# Antibody substitutions at the surface of a TfoX/Sxy family protein

## The target and its site

The target is a TfoX/Sxy family protein, or possibly one domain of it. Its site spans several helices and two loops, mixing aromatic and aliphatic side chains with arginines and glutamates. The binder is an antibody Fv. All structures and binding effects described here are predicted by computation, and none has been measured.

Target sequence: MFDTPGRRRRRRGEGQQDPLARMRNLGPISAARLRAVGIDSPDELRRVGAVEAYLKLRESHPFEISVVFLYALHGAVTETDWRQLSESTRARLRREVMGRT

Starting design: VH: QVQLVQSGAEVKKPGSSVKVSCKASGGSFRNYAISWVRQAPGQGLEWMGGIIVISGTANYAQKFQGRVTITADESTSTAYMELSSLRSEDTAVYYCARDPPHYLSNEVRPVGILNIWGQGTTVTVSS VL: QSALTQPASVSASPGQSITISCTGTSSDVEFMDYVSWYQQHPGKAPKLLIFDVSRRPSGVSHRFSGSKSGNTASLTISGLQAEDEADYYCSSLGSSDILVFGTGTKVTVL

Predicted structure:
């Protein structure tokens, strides 16, 4: 929920104070979506891994979660800008997704 | 259900401008990008540009740079495309379409997936 | 300048399969992960058929499938039906966050 005129600042866990939103490649929208599928912290995202997290998000938002998000989640876990991932890494991630579907 | 409803057909003279509207209903507007795509009679689809609603950042195809202005008004959930210095070859159907954003480092970027389209607006440029 | 090239037309009889190619330049290879396909019937707005190379939105027939190899993406329509007669466009996000459409393919059902 965004600010409403006359309201005080939103509380902890929203927007830029969210630890998930501060991970590389991620922001407030991606953090909210991760929490909606039960991934509530950076440690949980690292435990679940990028491929499983991507599949959970894709199931809940099939037209809004593109393959770019798979790369962004991997980069978040490995602290790498997703645009810097090699083609071989991107291809491996896509193969892992295909193997789980 | 999300819909994009565009303004009606227009007939314009060469040298004038046209401004087409695209109103979104049935869903969130600010979290998305709106692209504008035109199609001249018997021709293919041509991307003109788009806008990321939340940031107000617009990108334009090089062919239209300097003649097209794309804006969005969150309060009315409406995007606009204005094309100036009209010529006969600008005769086309103009579509708006919605594109989900990327989720990069608090910046929102277009994804390039046009899953919802407006009905199109015919613009005819003739003397 | 990036471009996505498609054959101008493809035709086949009902029940057959066809494949439409979409070939990018060398600068577009990195972005061929993001290829989408659109179907357009005369007088209608385009409709999304495939995105992210091979993903099918709900409500789109399993007869439509997508793939890629190198800088070429492909749309396959199996079990061709009369309603598949339409124009088909590929698209991809280019290197400067611009969207590029392919040249378009007219599919004729004989």
């Amino acid at each position: 929920m965004f600010d409403t005129p006359g309201r005080r600042r939103r509380r902890r866990g929203e927007g830029q104070q969210d630890p998930l939103a501060r991970m590389r490649n991620l922001g407030p929208i991606s953090a909210a979506r991760l929490r909606a599928v039960g991934i509530d912290s950076p440690d949980e995202l690292r435990r679940v891994g990028a491929v499983e997290a991507y599949l959970k998000l894709r199931e809940s938002h099939p037209f809004e979660i593109s393959v770019v998000f798979l790369y962004a989640l991997h980069g978040a876990v490995t602290e790498t800008d997703w645009r810097q991932l090699s083609e071989s890494t991107r291809a491996r991630l896509r193969r892992e997704v295909m193997g789980r579907t | 259900q999300v819909q994009l409803v565009q303004s009606g057909a227009e007939v314009k003279k060469p040298g004038s401008s046209v401004k087409v509207s695209c109103k979104a209903s049935g869903g969130s507007f600010r979290n998305y990008a709106i692209s504008w795509v035109r199609q001249a009679p018997g021709q293919g689809l041509e991307w003109m540009g788009g806008i990321i609603v939340i940031s107000g950042t617009a990108n334009y195809a090089q062919k239209f740079q300097g003649r097209v202005t794309i804006t969005a008004d969150e309060s009315t959930s409406t995007a606009y495309m204005e094309l100036s210095s009209l010529r006969s070859e600008d005769t086309a159907v103009y579509y708006c379409a919605r594109d989900p954003p990327h989720y990069l480092s608090n910046e929102v970027r277009p994804v390039g997936i046009l899953n919802i389209w407006g009905q199109g607006t015919t613009v005819t440029v003739s003397s | 300048q990036s471009a996505l090239t498609q054959p101008a037309s493809v035709s086949a009889s009902p029940g057959q399969s066809i494949t439409i190619s979409c070939t990018g330049t060398s600068s577009d290879v990195e972005f061929m992960d993001y290829v989408s396909w659109y179907q357009q019937h005369p007088g209608k707005a385009p409709k999304l058929l495939i995105f992210d190379v091979s993903r099918r939105p709900s409500g789109v027939s399993h007869r439509f499938s997508g793939s890629k190899s190198g800088n070429t993406a492909s749309l396959t329509i199996s079990g061709l039906q009369a309603e598949d007669e339409a124009d088909y466009y590929c698209s991809s996000l280019g290197s400067s966050d611009i969207l590029v459409f392919g040249t378009g393919t007219k599919v004729t059902v004989l």

Binder residues are marked HC (heavy chain) or LC (light chain), and unmarked residues belong to the target. Numbering runs sequentially along each chain and follows no antibody scheme. Each trial modifies the working design, the best so far, and is compared with it.

## The contacts at Asn25 and Arg90

Trial 1 puts lysine in place of HC Arg30, alanine in place of HC Ser105 and isoleucine in place of LC Phe31. Predicted affinity following these substitutions turns out essentially unchanged. HC 30 and LC 31 have no consistent contact with the target before or after. HC 105, in CDR-H3, keeps its hydrogen bond to Asn25, which joins backbone to backbone and so does not need the serine hydroxyl. The starting design remains the working design.

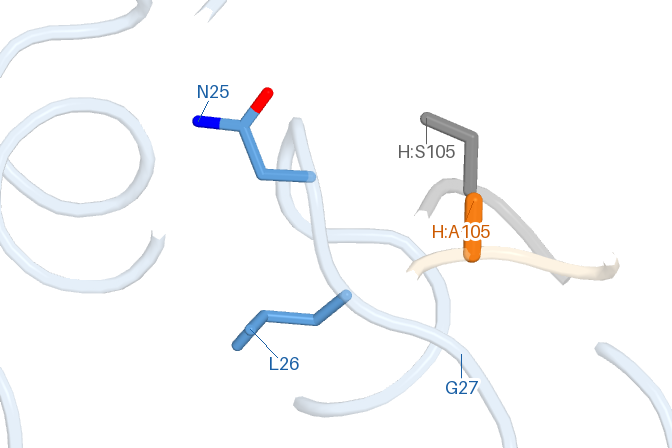
Alanine in place of HC Ser105 beside Asn25, Leu26 and Gly27, with the old side chain gray, the new one orange and the target blue. Each close-up shows one of several predicted models, with close polar atoms joined by dashes; some don't hold up in repeat predictions, and the text doesn't count them.

Trial 2 introduces aspartate in place of LC Glu30, in CDR-L1. According to the structural model, this leaves binding about the same. The glutamate only grazes Arg90, whereas the shorter aspartate forms a salt bridge with it. Elsewhere, HC Tyr32 loses its hydrogen bond and packing with Glu64, so gain and loss may cancel. The glutamate stays.

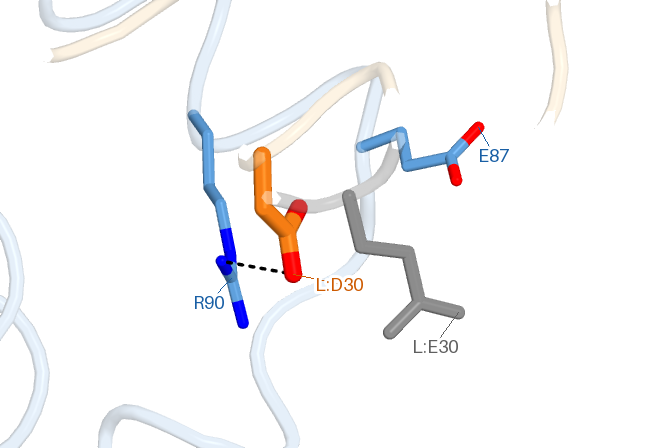
Aspartate in place of LC Glu30, with Glu87 and Arg90.

## The tip of CDR-H3 and the LC aspartates

Trial 3 combines phenylalanine in place of HC Arg30, leucine in place of HC Tyr103 and valine in place of HC Asn106. The model suggests that affinity ends up far lower than before, and the set is discarded. In the working design, HC Tyr103 lies against Ile29 and Arg33, HC Asn106 rests on Pro28, and HC Arg30 has no lasting contact. The variant cannot be placed reliably, so its contacts are unknown. Leucine may cover the surface less well than a broad ring, but no substitution can be singled out.

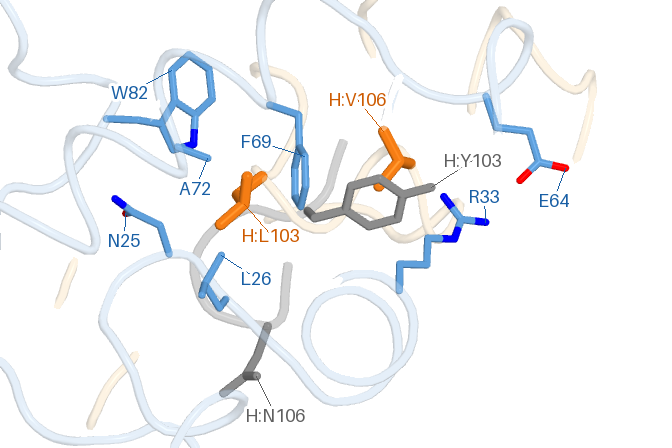
Leucine in place of HC Tyr103 and valine in place of HC Asn106, with target residues including Asn25, Arg33, Phe69 and Trp82.

Trial 4 has methionine in place of HC Leu104, tryptophan in place of HC Ser105 and glycine in place of LC Asp33. This variant is expected to bind more weakly than the working design, and it is set aside. HC Leu104 normally sits against Ala72 and Trp82, while LC Asp33 hydrogen-bonds to Tyr71 and forms salt bridges with Arg90 and Arg94. No dependable structure emerges for the variant. Glycine cannot supply those polar bonds, and tryptophan might crowd the backbone contact with Asn25.

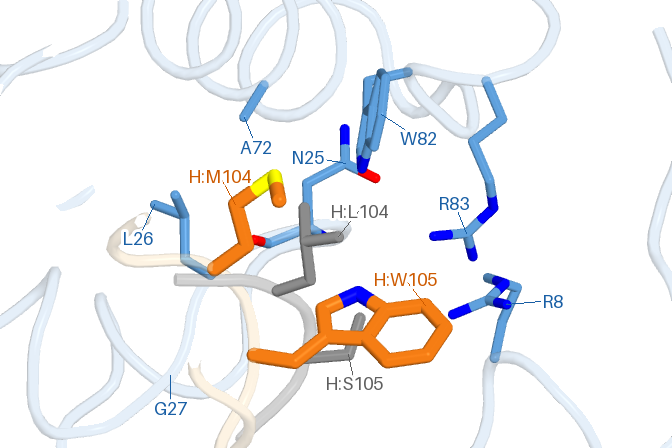
Methionine in place of HC Leu104 and tryptophan in place of HC Ser105, with target residues including Asn25, Ala72 and Trp82.

Trial 5 pairs phenylalanine in place of HC Asn31 with isoleucine in place of HC Asn106. Computed affinity following the pair turns out lower, so neither is kept. Of the two asparagines, only HC Asn106 consistently touches the target, at Pro28, and the variant's binding geometry is uncertain. As in trial 3, HC 106 receives a β-branched hydrophobic residue, which may suit this loop poorly, although neither trial tests it alone.

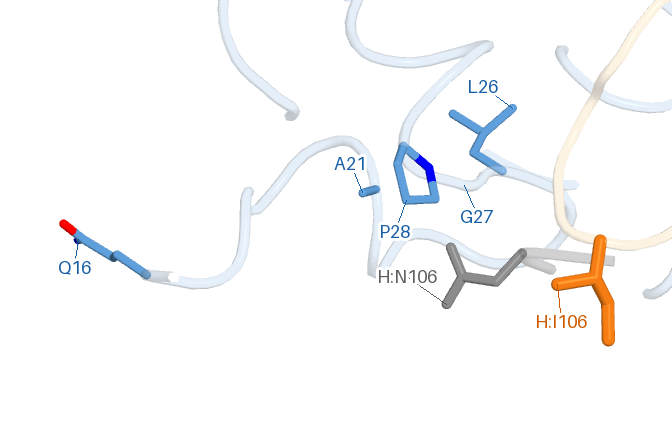
Isoleucine in place of HC Asn106, with target residues including Leu26, Gly27 and Pro28.

Trial 6 uses tyrosine in place of HC Pro100 and threonine in place of LC Asp52. According to the structural model, these sharply decrease binding, and both are dropped. HC Pro100 lies against Glu64, while LC Asp52, in CDR-L2, contacts Ser66 and Val67 and hydrogen-bonds to the Val67 backbone. The variant has no well-defined pose. A carboxylate is a good partner for backbone amides at the start of a helix, a role threonine may fill poorly, and losing proline could also loosen CDR-H3.

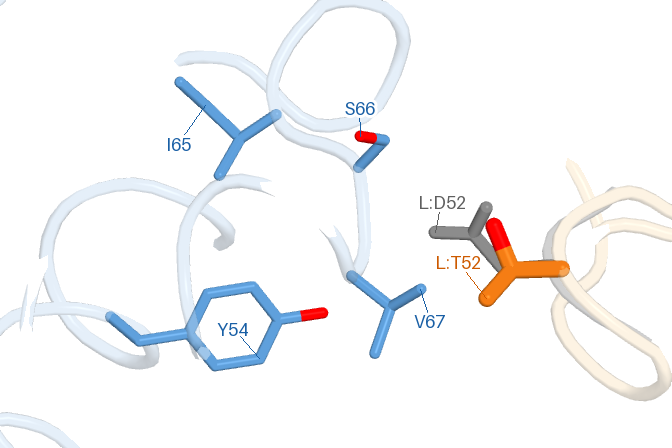
Threonine in place of LC Asp52, laid onto the earlier design's pose, with Tyr54, Ile65, Ser66 and Val67.

Trial 7 brings arginine in place of HC Ile54 and glutamine in place of LC Asp33. The model suggests that these leave affinity lower than before, and the working design stands. HC Ile54 has no regular target partner, and the variant's contacts cannot be assigned. Glutamine can hydrogen-bond but lacks the charge that pairs LC Asp33 with Arg90 and Arg94. That loss plausibly outweighs any relief from repulsion by nearby Glu87, though the new arginine may also contribute.

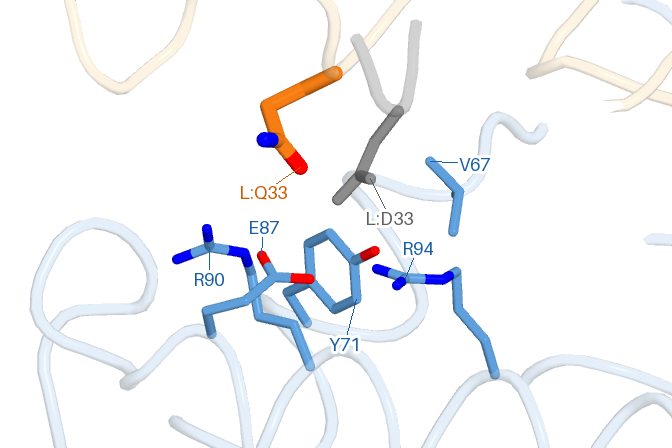
Glutamine in place of LC Asp33, laid onto the earlier design's pose, with Val67, Tyr71, Glu87, Arg90 and Arg94.

## CDR-H3 and CDR-L1 along the central helices

Trial 8 tests isoleucine in place of HC Leu104. The variant is expected to bind more strongly than the working design, and takes over that role. Leucine contacts Ala72 and Trp82, whereas isoleucine keeps Trp82 and exchanges Ala72 for Asn25. Since the two side chains are equal in size and similarly hydrophobic, the gain probably reflects shape in this particular loop setting.

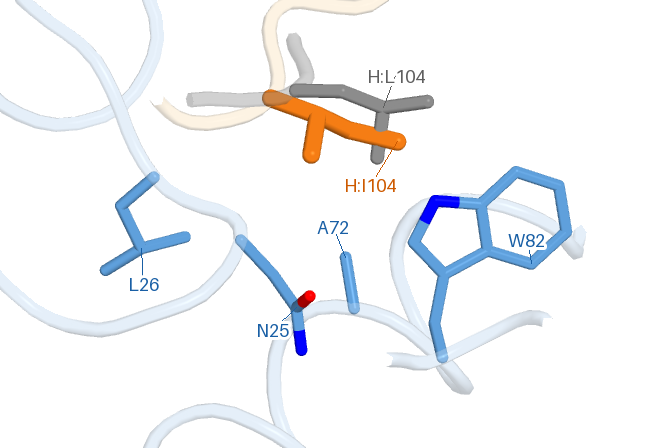
Isoleucine in place of HC Leu104, with Asn25, Leu26, Ala72 and Trp82.

Trial 9 combines threonine in place of HC Tyr32, glutamate in place of LC Phe31 and tyrosine in place of LC Asp33. Predicted affinity following these substitutions turns out much lower, and none is retained. Beforehand, HC Tyr32 hydrogen-bonds to Glu64, LC Phe31 brushes Arg83, and LC Asp33 engages Tyr71, Arg90 and Arg94. The model finds no convincing arrangement for the variant. Threonine may be too short to reach Glu64, and tyrosine puts a neutral, bulky ring where a carboxylate meets the arginines.

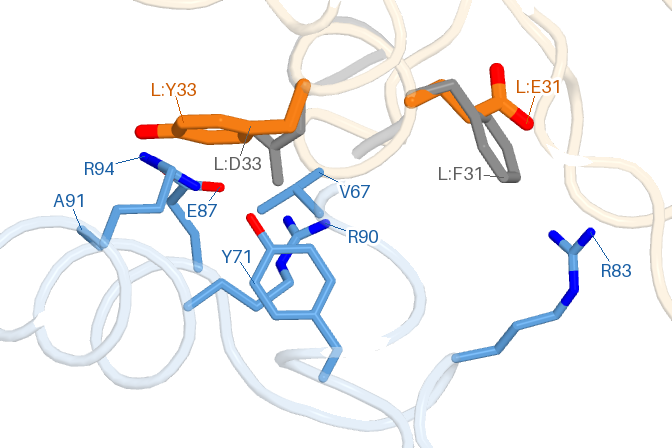
Tyrosine in place of LC Asp33 and glutamate in place of LC Phe31, laid onto the earlier design's pose, with target residues including Tyr71, Arg83, Arg90 and Arg94.

Trial 10 places glycine in place of HC Ser105. According to the structural model, this decreases binding, so the serine stays. In the current working design, serine only skims Asn25, Leu26 and Gly27, and glycine restores the backbone hydrogen bond with Asn25. HC Pro100 and HC Asn115 also gain contact with Phe63, while LC Tyr34 loses its packing on Tyr71. With gains alongside that loss, the contacts do not clearly explain the decline.

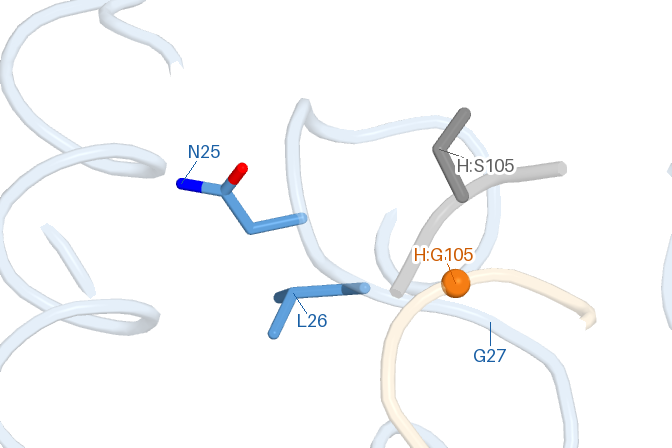
Glycine in place of HC Ser105, with Asn25, Leu26 and Gly27.

Trial 11 combines leucine in place of HC Pro101, valine in place of HC His102 and glycine in place of HC Ser105. The model suggests that these leave affinity far higher than before, and all three enter the working design. HC Pro101 lightly touches Arg33 and Phe69, and its replacement just reaches Glu64. At HC 102, histidine against Phe69 gives way to valine against Val68, a compact hydrophobic match. Glycine again hydrogen-bonds to the Asn25 backbone. The pose shifts, with HC Pro100 gaining Phe63 and HC Tyr32 losing its hydrogen bond to Glu64. Because glycine alone is unfavorable, the predicted gain appears to need one or both of the other substitutions, perhaps to reseat the loop.

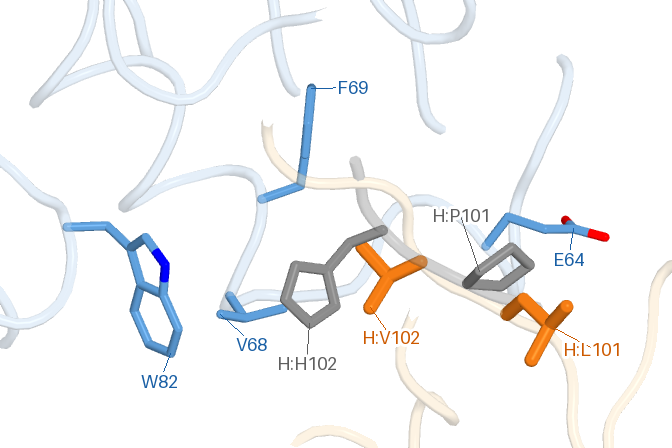
Valine in place of HC His102 and leucine in place of HC Pro101, with Glu64, Val68, Phe69 and Trp82.

## The surfaces around Phe63, Val68 and Trp82

Trial 12 has isoleucine in place of HC Pro100, serine in place of HC Asn115 and lysine in place of LC Arg55. This variant is expected to bind much more weakly than the working design, and is not carried forward. Both original HC residues lie against Phe63. LC Arg55 hydrogen-bonds to Tyr54 and to the backbones of Pro62 and Ile65, and packs against Arg58 despite their like charge. The variant's placement is unresolved. Lysine keeps the charge but lacks the broad guanidinium group, so it probably cannot reproduce this network, and the Phe63 contacts may suffer too.

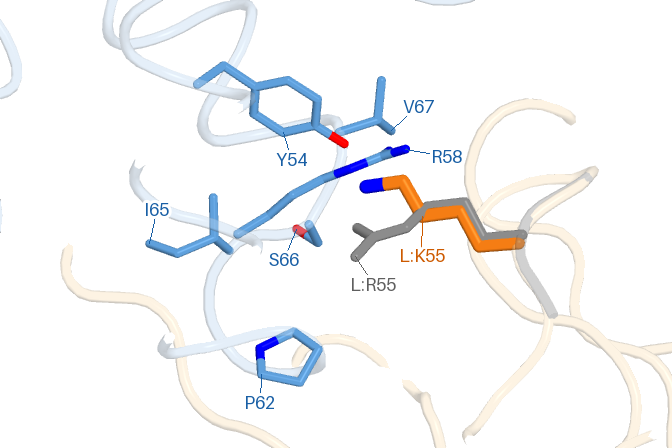
Lysine in place of LC Arg55, laid onto the earlier design's pose, with target residues including Tyr54, Arg58, Pro62 and Ile65.

Trial 13 pairs leucine in place of HC Ile104 with threonine in place of HC Val111. Computed affinity following the pair turns out higher, and the variant becomes the working design. Leucine keeps the isoleucine's contacts with Val68 and Trp82 but gives up Asn25. HC 111 remains marginal, grazing Phe63 and Ser66 and no longer Glu64. The contacts offer no clear cause. The remodelled loop may now favor leucine, unlike in trial 8, or the polar threonine may supply the gain.

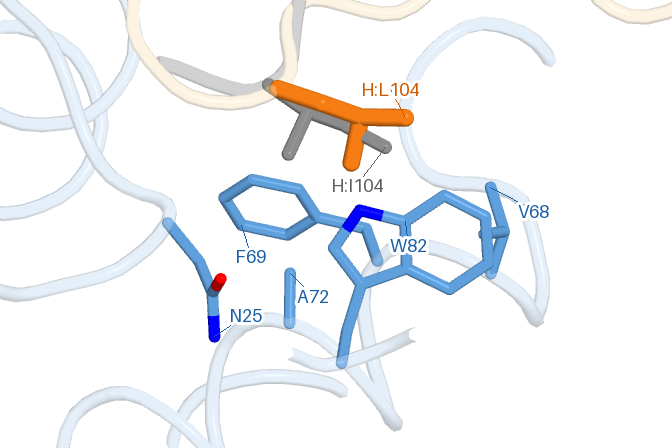
Leucine in place of HC Ile104, with Asn25, Val68, Phe69, Ala72 and Trp82.

Trial 14 introduces phenylalanine in place of HC Leu104 and aspartate in place of HC Asn115. According to the structural model, these greatly decrease binding, and neither is adopted. The original residues contact Val68 and Trp82, and Phe63, respectively, but the variant yields no trustworthy complex. A rigid ring may not fit the space that leucine and isoleucine occupy, and a charge beside Phe63 could be costly to shield from water.

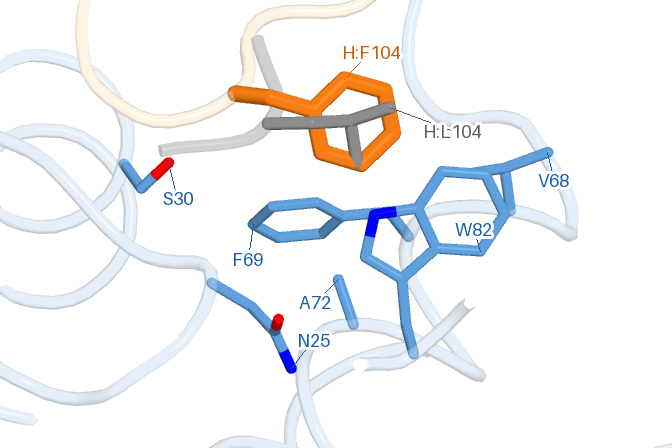
Phenylalanine in place of HC Leu104, with target residues including Val68, Phe69, Ala72 and Trp82.

Trial 15 uses phenylalanine in place of HC Tyr103 and valine in place of LC Tyr34. The model suggests that these leave affinity much lower than before, so the working design is kept. Either ring at HC 103 rests on Ile29. LC Tyr34, however, covers Val67, Val68 and Tyr71, whereas valine hardly reaches the first two and misses Tyr71. Nearby contacts rearrange: HC Val102 loses Val68, HC Leu104 gains Phe69, LC Val29 moves from Glu87 to Arg90, and LC Glu30 stops packing on Arg90. Losing the LC ring is the likelier cause, although it is not tested separately.

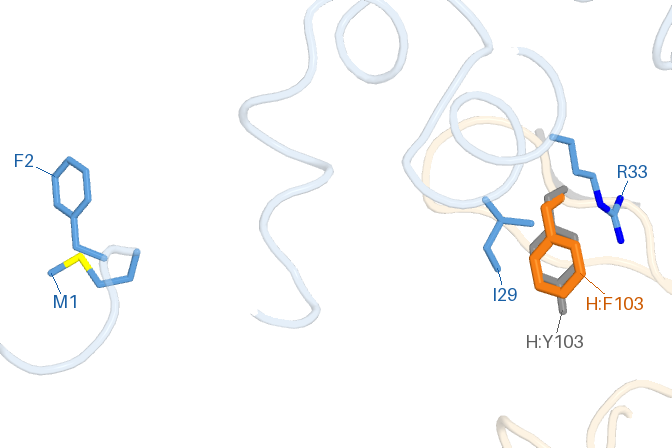
Phenylalanine in place of HC Tyr103, with Met1, Phe2, Ile29 and Arg33.

## The assembled interface

The best design overall comes from trial 13. It differs from the start by HC Leu101, Val102, Gly105 and Thr111, all in CDR-H3. Its interface is modelled with confidence, and its predicted binding is far stronger than that of the starting design.

Final design: VH: QVQLVQSGAEVKKPGSSVKVSCKASGGSFRNYAISWVRQAPGQGLEWMGGIIVISGTANYAQKFQGRVTITADESTSTAYMELSSLRSEDTAVYYCARDPLVYLGNEVRPTGILNIWGQGTTVTVSS VL: QSALTQPASVSASPGQSITISCTGTSSDVEFMDYVSWYQQHPGKAPKLLIFDVSRRPSGVSHRFSGSKSGNTASLTISGLQAEDEADYYCSSLGSSDILVFGTGTKVTVL

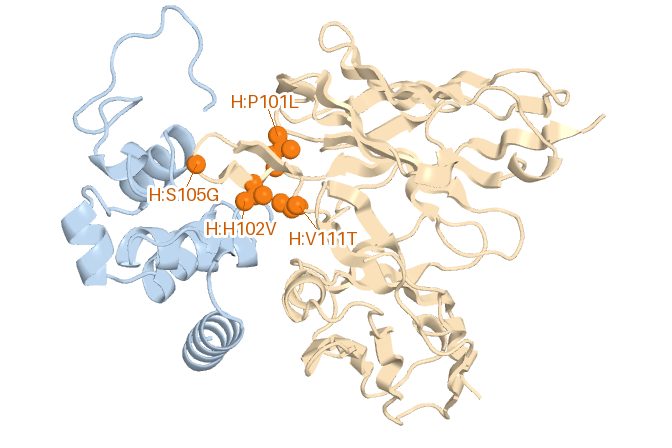
The whole final complex, with the target pale blue, the binder pale orange and side chains that differ from the start as orange spheres.

## What the target wants from a binder

The predictions favor compact aliphatic residues on the hydrophobic center: valine at HC 102 against Val68 and Phe69, and leucine or isoleucine at HC 104 against Trp82. A small residue at HC 105 accompanies the backbone bond to Asn25, with glycine favored only alongside the changes at HC 101 and 102. The preferred designs also keep rings at HC 103 against Ile29 and at LC 34 across Val67, Val68 and Tyr71, while HC Pro100, HC Asn115, LC Phe51 and LC Pro57 surround Phe63.

Around this center, the predictions favor carboxylates facing the target's arginines: LC Asp33 at Arg90 and Arg94, either acidic residue at LC 30 near Arg90, and HC Glu107 at Arg83. LC Asp52 and LC Arg55 provide hydrogen bonds to the target backbone between Pro62 and Val67.

The changes to avoid are removing the charge at LC 33, shrinking LC Tyr34, replacing HC Pro100, LC Asp52 or LC Arg55, adding large rings at HC 104 or 105, and placing β-branched residues at HC 106. Each appears only in combination with other substitutions, so these cautions are inferences from the predictions.